# Mutations in a minibinder against a Posidoniimonas helical bundle

The surface covered by the binder was a helical face of a four-helix bundle protein from Posidoniimonas, where aromatic and aliphatic side chains lay beside several arginines. The binder, 87 residues long, laid two helices across it. All structures and changes in binding described here were computed, not measured.

Target sequence: MANSSKGYRRLDAWQSSMKLVGAVREISRTLPDDDRKKLTKRMQRISATVPRTLARGFGRGGKEYRQYVLDARESLSELESQMQAAVRLGYLRADQASAAGRSARDTASRLNCLAMSLELS

Starting binder: NRRLRAFRREVTIFIRFVKKSLRLSKKFLRWLKALLRSLIKAGKPSDAEDIAETKQDIKDVKRFIKELNIALVRAKALRKRLNRALS

Co-folded model of the target and the binder:
């Protein structure tokens, strides 16, 4: 069985990434422009990559799983960059992206801690 | 018996996380299926890559749900054995 004392951390990270997916989806609901909706659809696709990557690694040994965590972190960085760009370019107001931004930081913190713990084990 | 009780608490926490993950993954699967139907209905050639990716996501989530169910069955069985050992 995957480490019982730490096994829930893999699922906690996955659950955090699912909250992020929900927050990003909520952004799309507020946009009236077709071009702006194309941008948020791309953001939605990228956000879903995070829990998908973590799920693909679920049940793997620590060394293998760690690579999935690093890959998920990279996808999360891409999402953060796209959200920042959307705000900078005026496609989103900062307040429209705030919940997704908080969720992204939460998820990044969990992924960073998880990767570190897997390196040390 | 302190070690066994601590281990039982850890297993119980894990079960709670698995159950929540099952609920969330089933919601996600429903969303992915609805997304796929919408993309196919729109019929835009520019969505072909999104369609393929969404189909793969559905497969991945279904696999994850299977793994979560297996983990749940095993964790519940383990907790039952711990309950007997501590009774």
């Amino acid at each position: 069985m995957a480490n019982s004392s730490k096994g829930y951390r893999r699922l906690d990270a996955w659950q955090s990434s699912m909250k992020l997916v929900g927050a990003v989806r909520e952004i799309s609901r507020t946009l009236p422009d077709d071009d702006r909706k194309k941008l948020t659809k791309r953001m939605q696709r990228i956000s879903a990559t995070v829990p998908r990557t973590l799920a693909r690694g679920f049940g793997r040994g620590g060394k293998e799983y760690r690579q999935y965590v690093l890959d998920a972190r990279e996808s999360l960085s891409e999402l953060e960059s796209q959200m920042q760009a959307a705000v900078r370019l005026g496609y989103l107001r900062a307040d429209q992206a705030s919940a997704a931004g908080r969720s992204a930081r939460d998820t990044a913190s969990r992924l960073n801690c998880l990767a570190m713990s897997l390196e040390l084990s | 018996n302190r070690r066994l009780r601590a281990f039982r608490r850890e297993v119980t926490i894990f079960i709670r996380f698995v159950k929540k993950s099952l609920r969330l993954s089933k919601k996600f699967l429903r969303w992915l299926k609805a997304l796929l139907r919408s993309l196919i209905k729109a019929g835009k050639p520019s969505d072909a890559e999104d369609i393929a990716e969404t189909k793969q996501d559905i497969k991945d989530v279904k696999r994850f749900i299977k793994e979560l169910n297996i983990a749940l069955v095993r964790a519940k069985a383990l907790r039952k054995r711990l309950n007997r050992a501590l009774s």

Each mutant was made from the best design so far and compared with it.

## 1. Aspartate in place of Leu32

Leu32, on the binder's first helix, had no lasting contact with the target. Aspartate here was predicted to be severely damaging, and the mutant could not be placed reliably on the target. The leucine may have supported the binder's own fold, which a charge could unsettle.

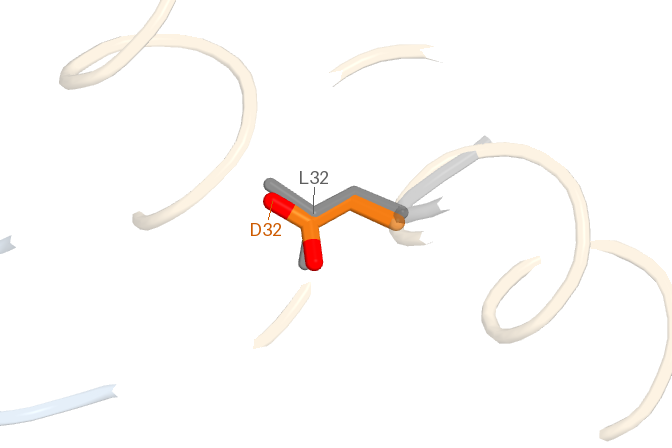
Aspartate in place of Leu32, overlaid on the earlier pose with no target residue near enough to draw; close-ups show old side chains gray, new ones orange and target residues blue. Each close-up shows one of several predicted models, with close polar atoms joined by dashes; the text counts only contacts that most of the models share.

## 2. Methionine in place of Leu68

On the second helix, Leu68 rested against the target's Leu11 and Phe58. Methionine, though also hydrophobic, was predicted to be highly damaging. No dependable binding arrangement emerged, perhaps because a longer, more flexible chain fitted this patch poorly.

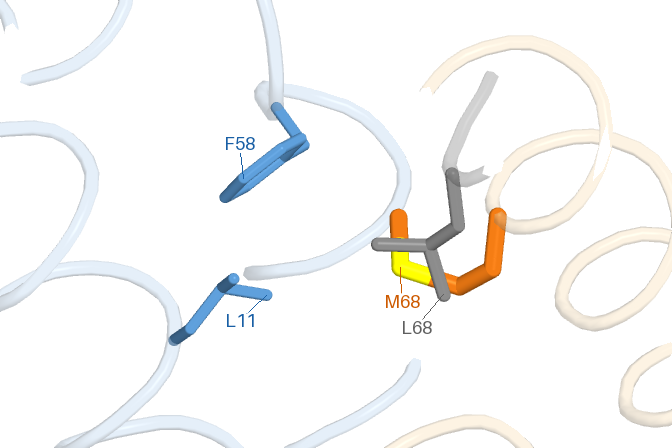
Methionine in place of Leu68, with target Leu11 and Phe58.

## 3. Asparagine in place of Asp60

Asp60, on the second helix, lay against the target's Arg56 and formed a salt bridge with it. Its neutral counterpart, asparagine, was predicted to be very damaging. The modelled complex became uncertain, leaving no contacts from which to establish a cause.

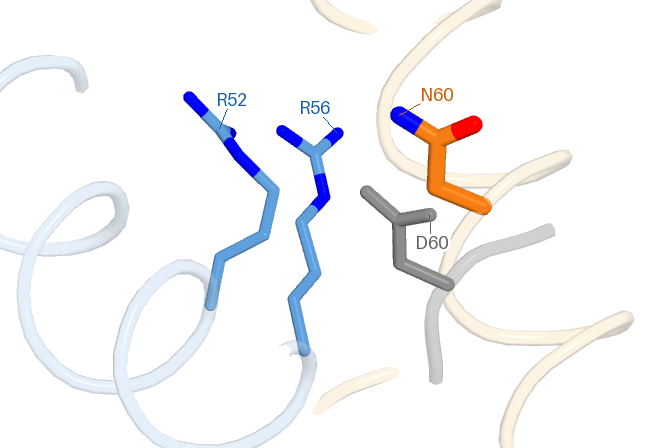
Asparagine in place of Asp60, with target Arg52 and Arg56.

## 4. Leucine in place of Phe17

Phe17, on the first helix, touched the target's Tyr8, Leu11 and Asp12, with a backbone hydrogen bond to Gln15. The leucine mutation was predicted to be strongly damaging. It kept these contacts except Asp12. Binder Val18 and Glu67 lost contacts while Phe28 and Trp31 gained some, suggesting that the interface shifted without the broad ring.

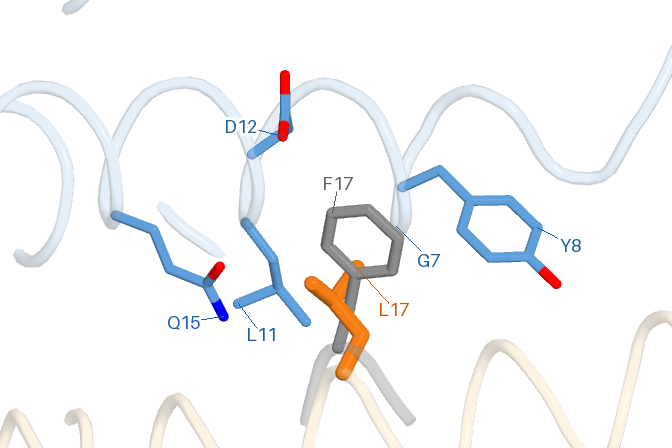
Leucine in place of Phe17, with target Gly7, Tyr8, Leu11, Asp12 and Gln15.

## 5. Aspartate in place of Glu67

Glu67, on the second helix, leaned on the target's Phe58. Shortening it to aspartate was predicted to be advantageous, and this mutant became the best design so far. The Phe58 contact remained. Elsewhere, binder Asp50 gained a salt bridge to target Arg45 and binder Leu78 left target Met1, so the benefit may have come from a small resettling of the helix.

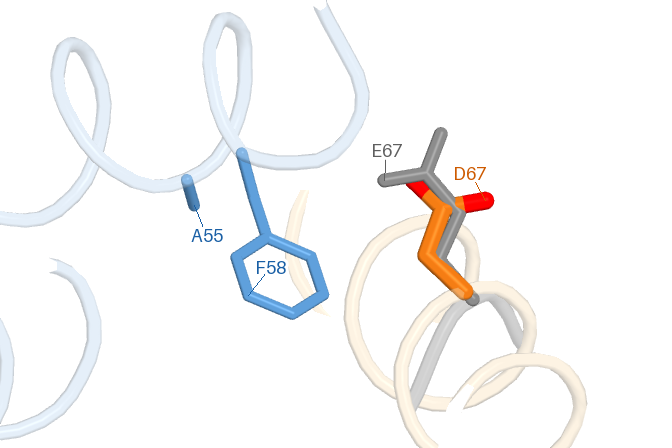
Aspartate in place of Glu67, with target Ala55 and Phe58.

## 6. Tyrosine in place of Phe17

The ring of binder Phe17 still spanned the target's Tyr8, Leu11 and Asp12. Tyrosine was predicted to be tolerated, with no clear gain, and was not kept. It preserved the contacts and added a hydrogen bond to Asp12. Set beside the leucine result, this suggested that the aromatic ring mattered more than the added bond.

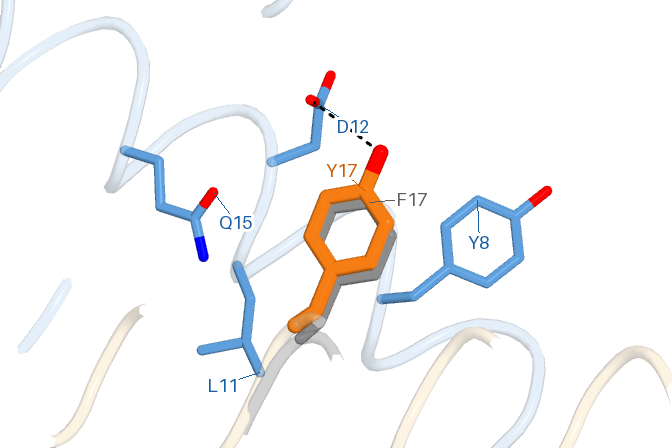
Tyrosine in place of Phe17, with target Tyr8, Leu11, Asp12 and Gln15.

## 7. Glutamine in place of Asp50

Asp50, on the second helix, was now paired with the target's Arg45. The prediction was that glutamine would be tolerated, and aspartate stayed. Glutamine touched Arg45 without a salt bridge, and binder Glu53 lost contact with that arginine. The ion pair apparently contributed little, as is common where water competes for charges.

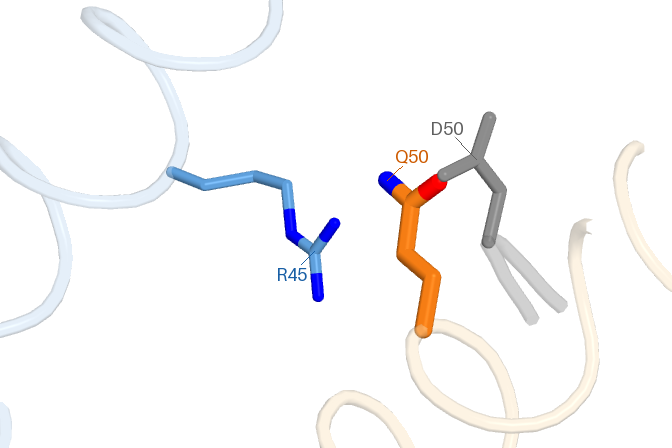
Glutamine in place of Asp50, with target Arg45.

## 8. Lysine in place of Trp31

Trp31, on the first helix, lay against the target's Arg25. Lysine was predicted to be seriously damaging. It only grazed Arg25, and binder Phe64 and Leu68 both lost target Leu11. An indole ring can pair favorably with arginine, whereas lysine probably offered less surface and a repelling charge.

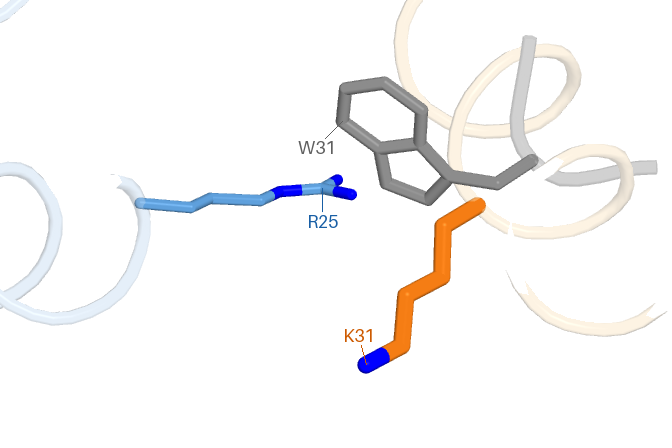
Lysine in place of Trp31, with target Arg25.

## 9. Aspartate in place of Leu35

Leu35, a helical turn beyond Trp31, made no persistent target contact. Aspartate at this position was predicted to be advantageous and was carried forward with Asp67. It formed a salt bridge with target Arg25, while Trp31 gained target Val21 and Gly22 and binder Phe14 lost target Ser4. The new ion pair plausibly drew this end of the helix closer.

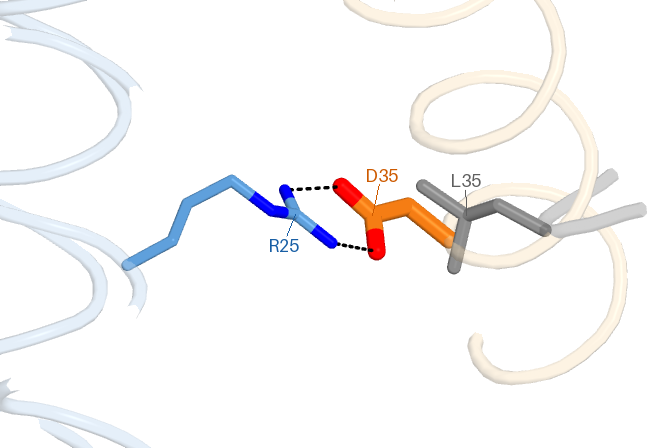
Aspartate in place of Leu35, with target Arg25.

## 10. Tyrosine in place of Phe17, alongside Asp35

In the updated binder, Phe17 retained its contacts with target Tyr8, Leu11, Asp12 and Gln15. Once more tyrosine was predicted to be tolerated, and phenylalanine remained. The hydrogen bond to Asp12 reappeared, with added contact against Gln15, but it may only have repaid the cost of displacing water.

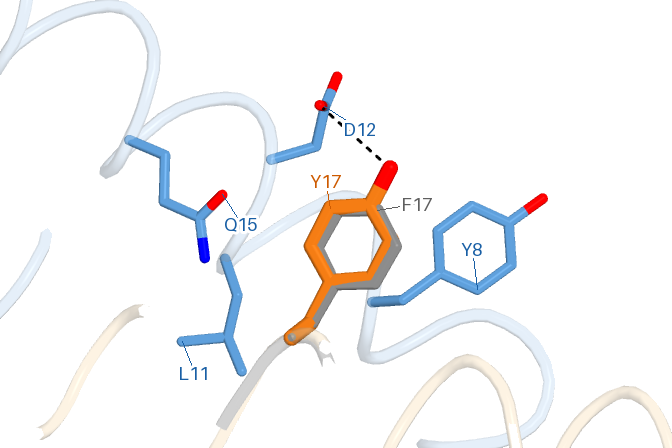
Tyrosine in place of Phe17 in the Asp35 design, with target Tyr8, Leu11, Asp12 and Gln15.

## 11. Alanine in place of Arg81

Arg81, late in the second helix, did not regularly meet the target. Alanine was predicted to be tolerated but was not adopted. It too made no lasting contact, consistent with a position outside the interface, although binder Trp31 and Asp57 lost contact with target Val21 and Arg52, respectively.

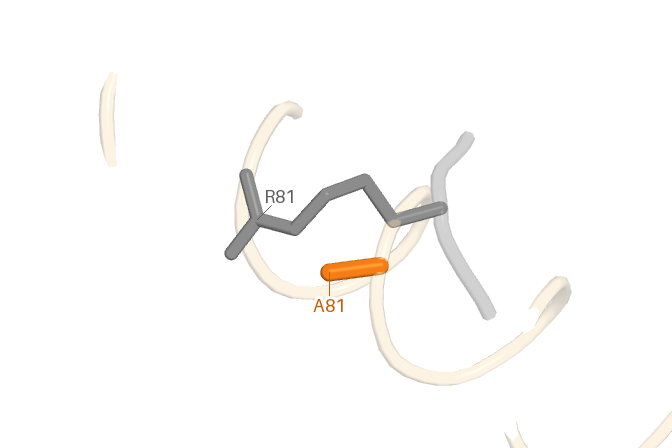
Alanine in place of Arg81, with no target residue near enough to draw.

## 12. Tyrosine in place of Phe14

Phe14, on the first helix, covered the target's Gly7, Tyr8 and Leu11. Adding a hydroxyl was predicted to be tolerated, leaving the best design so far unchanged. Tyrosine kept these contacts and reached target Met1, while binder Asp60 gained contact with Arg56 and Glu10 left Ser5. Either ring seemed to cover the patch adequately.

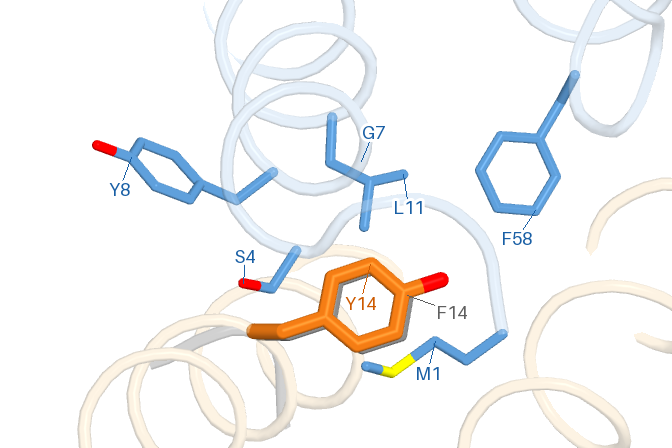
Tyrosine in place of Phe14, with target Met1, Ser4, Gly7, Tyr8, Leu11 and Phe58.

## 13. Glutamate in place of Ser21

Ser21, on the first helix, sat against the target's Trp14 and hydrogen-bonded to Gln15. Glutamate was predicted to be severely damaging. No credible complex was obtained, probably because a larger, charged side chain could not fit this close approach between helices.

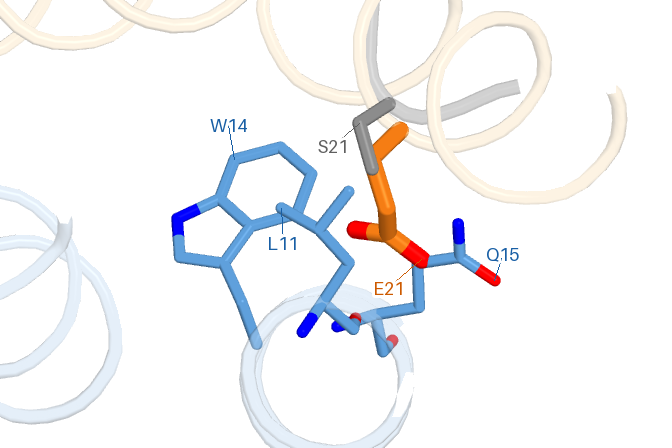
Glutamate in place of Ser21, overlaid on the earlier pose, with target Leu11, Trp14 and Gln15.

## 14. Leucine in place of Asp60

Binder Asp60 now touched the target's Arg52 and kept its salt bridge to Arg56. Leucine was predicted to be tolerated, though it was not retained. It lay along both arginines, while binder Glu10 and Phe64 lost target Ser5 and Leu11, respectively. Loss of charge alone therefore seemed insufficient to explain the asparagine result, obtained in an earlier design. Leucine may have compensated through nonpolar contact and its preference for helices.

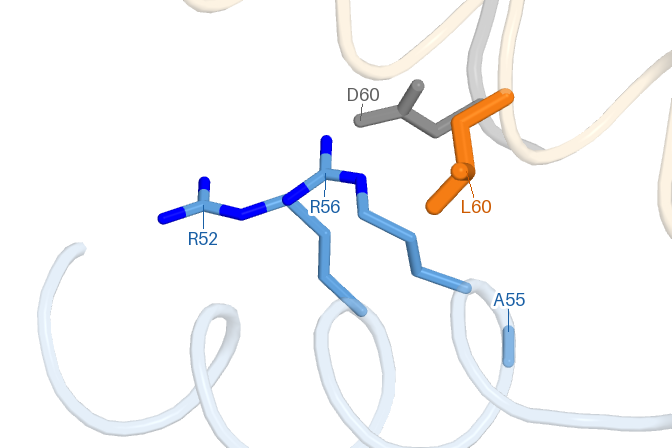
Leucine in place of Asp60, with target Arg52, Ala55 and Arg56.

## 15. Leucine in place of Ser21

Binder Ser21, beside target Trp14 and bonded to Gln15, next received a hydrophobic replacement. The mutation was predicted to be highly damaging, and its position on the target was again unresolved. Since glutamate and leucine fared alike, excess bulk or loss of the serine hydrogen bond was a likelier cause than charge.

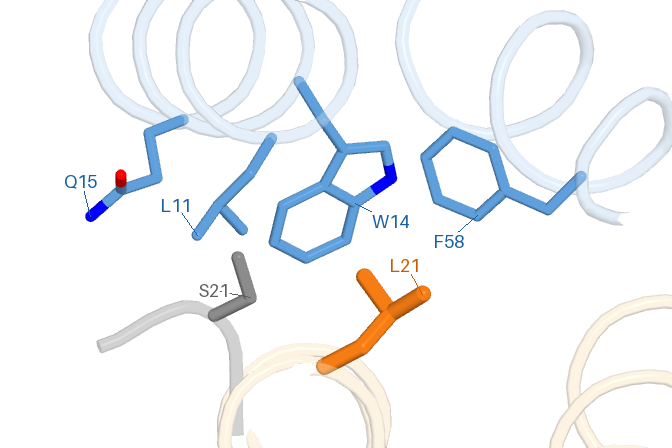
Leucine in place of Ser21, with target Leu11, Trp14, Gln15 and Phe58.

## 16. Aspartate in place of Glu10

Glu10, early in the first helix, touched the target's Ser5. The shorter acid was predicted to be tolerated and was not taken forward. It merely brushed Ser5 and Lys6, and binder Asp57 lost close contact with target Arg52. This edge of the interface appeared to contribute little.

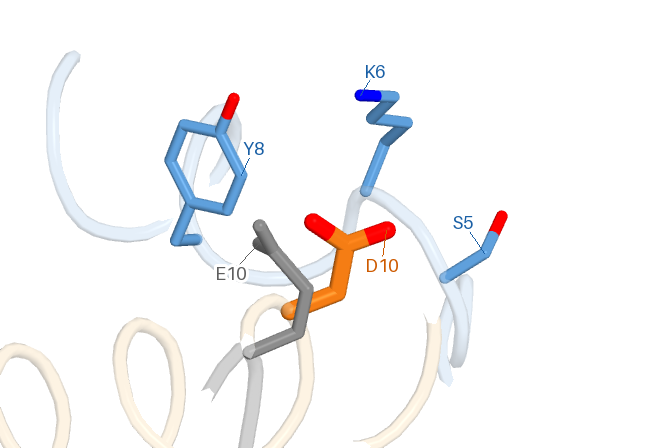
Aspartate in place of Glu10, with target Ser5, Lys6 and Tyr8.

## 17. Valine in place of Leu68

Binder Leu68 still joined the target's Leu11 and Phe58. With valine, the predicted effect was strongly damaging. The shorter side chain lost Phe58 and scarcely reached Leu11. Binder Glu10, Ile13 and Phe14 lost contacts while Phe28 and Trp31 gained others, as though the binder had tilted. Together with methionine, this implied a need for leucine's particular length and shape.

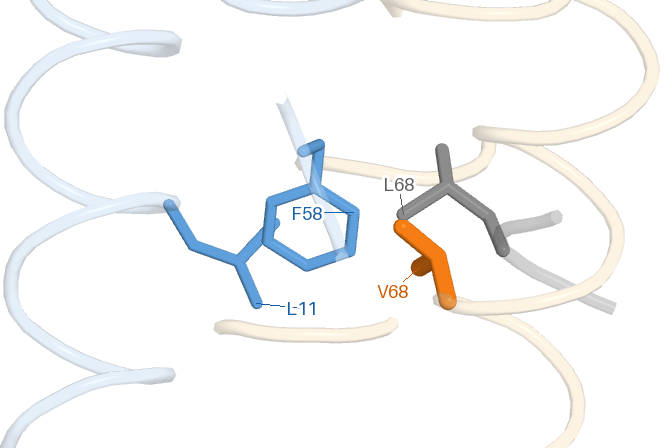
Valine in place of Leu68, with target Leu11 and Phe58.

## What the target asked of a binder

The best design overall carried aspartate in place of both Leu35 and Glu67, and was predicted to bind better than the starting design, with a confidently modelled interface.

Final binder: NRRLRAFRREVTIFIRFVKKSLRLSKKFLRWLKADLRSLIKAGKPSDAEDIAETKQDIKDVKRFIKDLNIALVRAKALRKRLNRALS

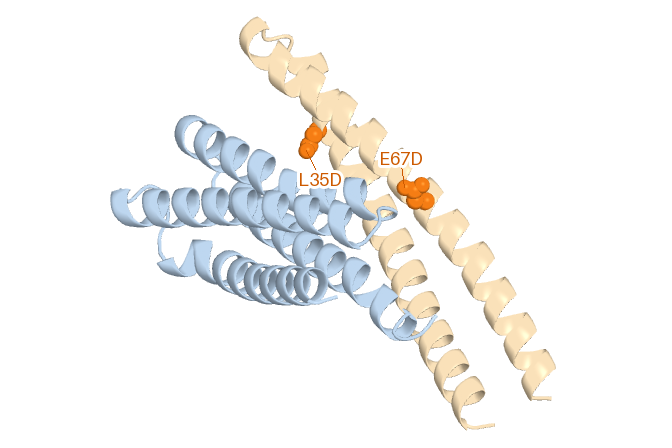
The final complex, with the target pale blue, the binder pale orange and the side chains that differ from the start as orange spheres.

The predictions favored a closely fitted core over the target's Tyr8, Leu11, Trp14 and Phe58. In the binder, this meant aromatic rings at positions 14 and 17, a small serine at 21 and leucine at 68. Phe64, Leu24 and Phe28 also lined the interface but were never varied. Near the target's Arg25, the predictions favored tryptophan at 31 and aspartate at 35, and beside its Phe58, aspartate over glutamate at 67.

Acidic residues on the second helix faced the target's Lys41, Arg45, Arg52 and Arg56, although the salt bridges from positions 50 and 60 could each be given up with a suitable replacement. The predictions argued against larger residues at 21, leucine at 17, methionine or valine at 68, lysine at 31 and asparagine at 60. They also disfavored aspartate at 32, where the leucine seemed to matter despite making no lasting contact with the target.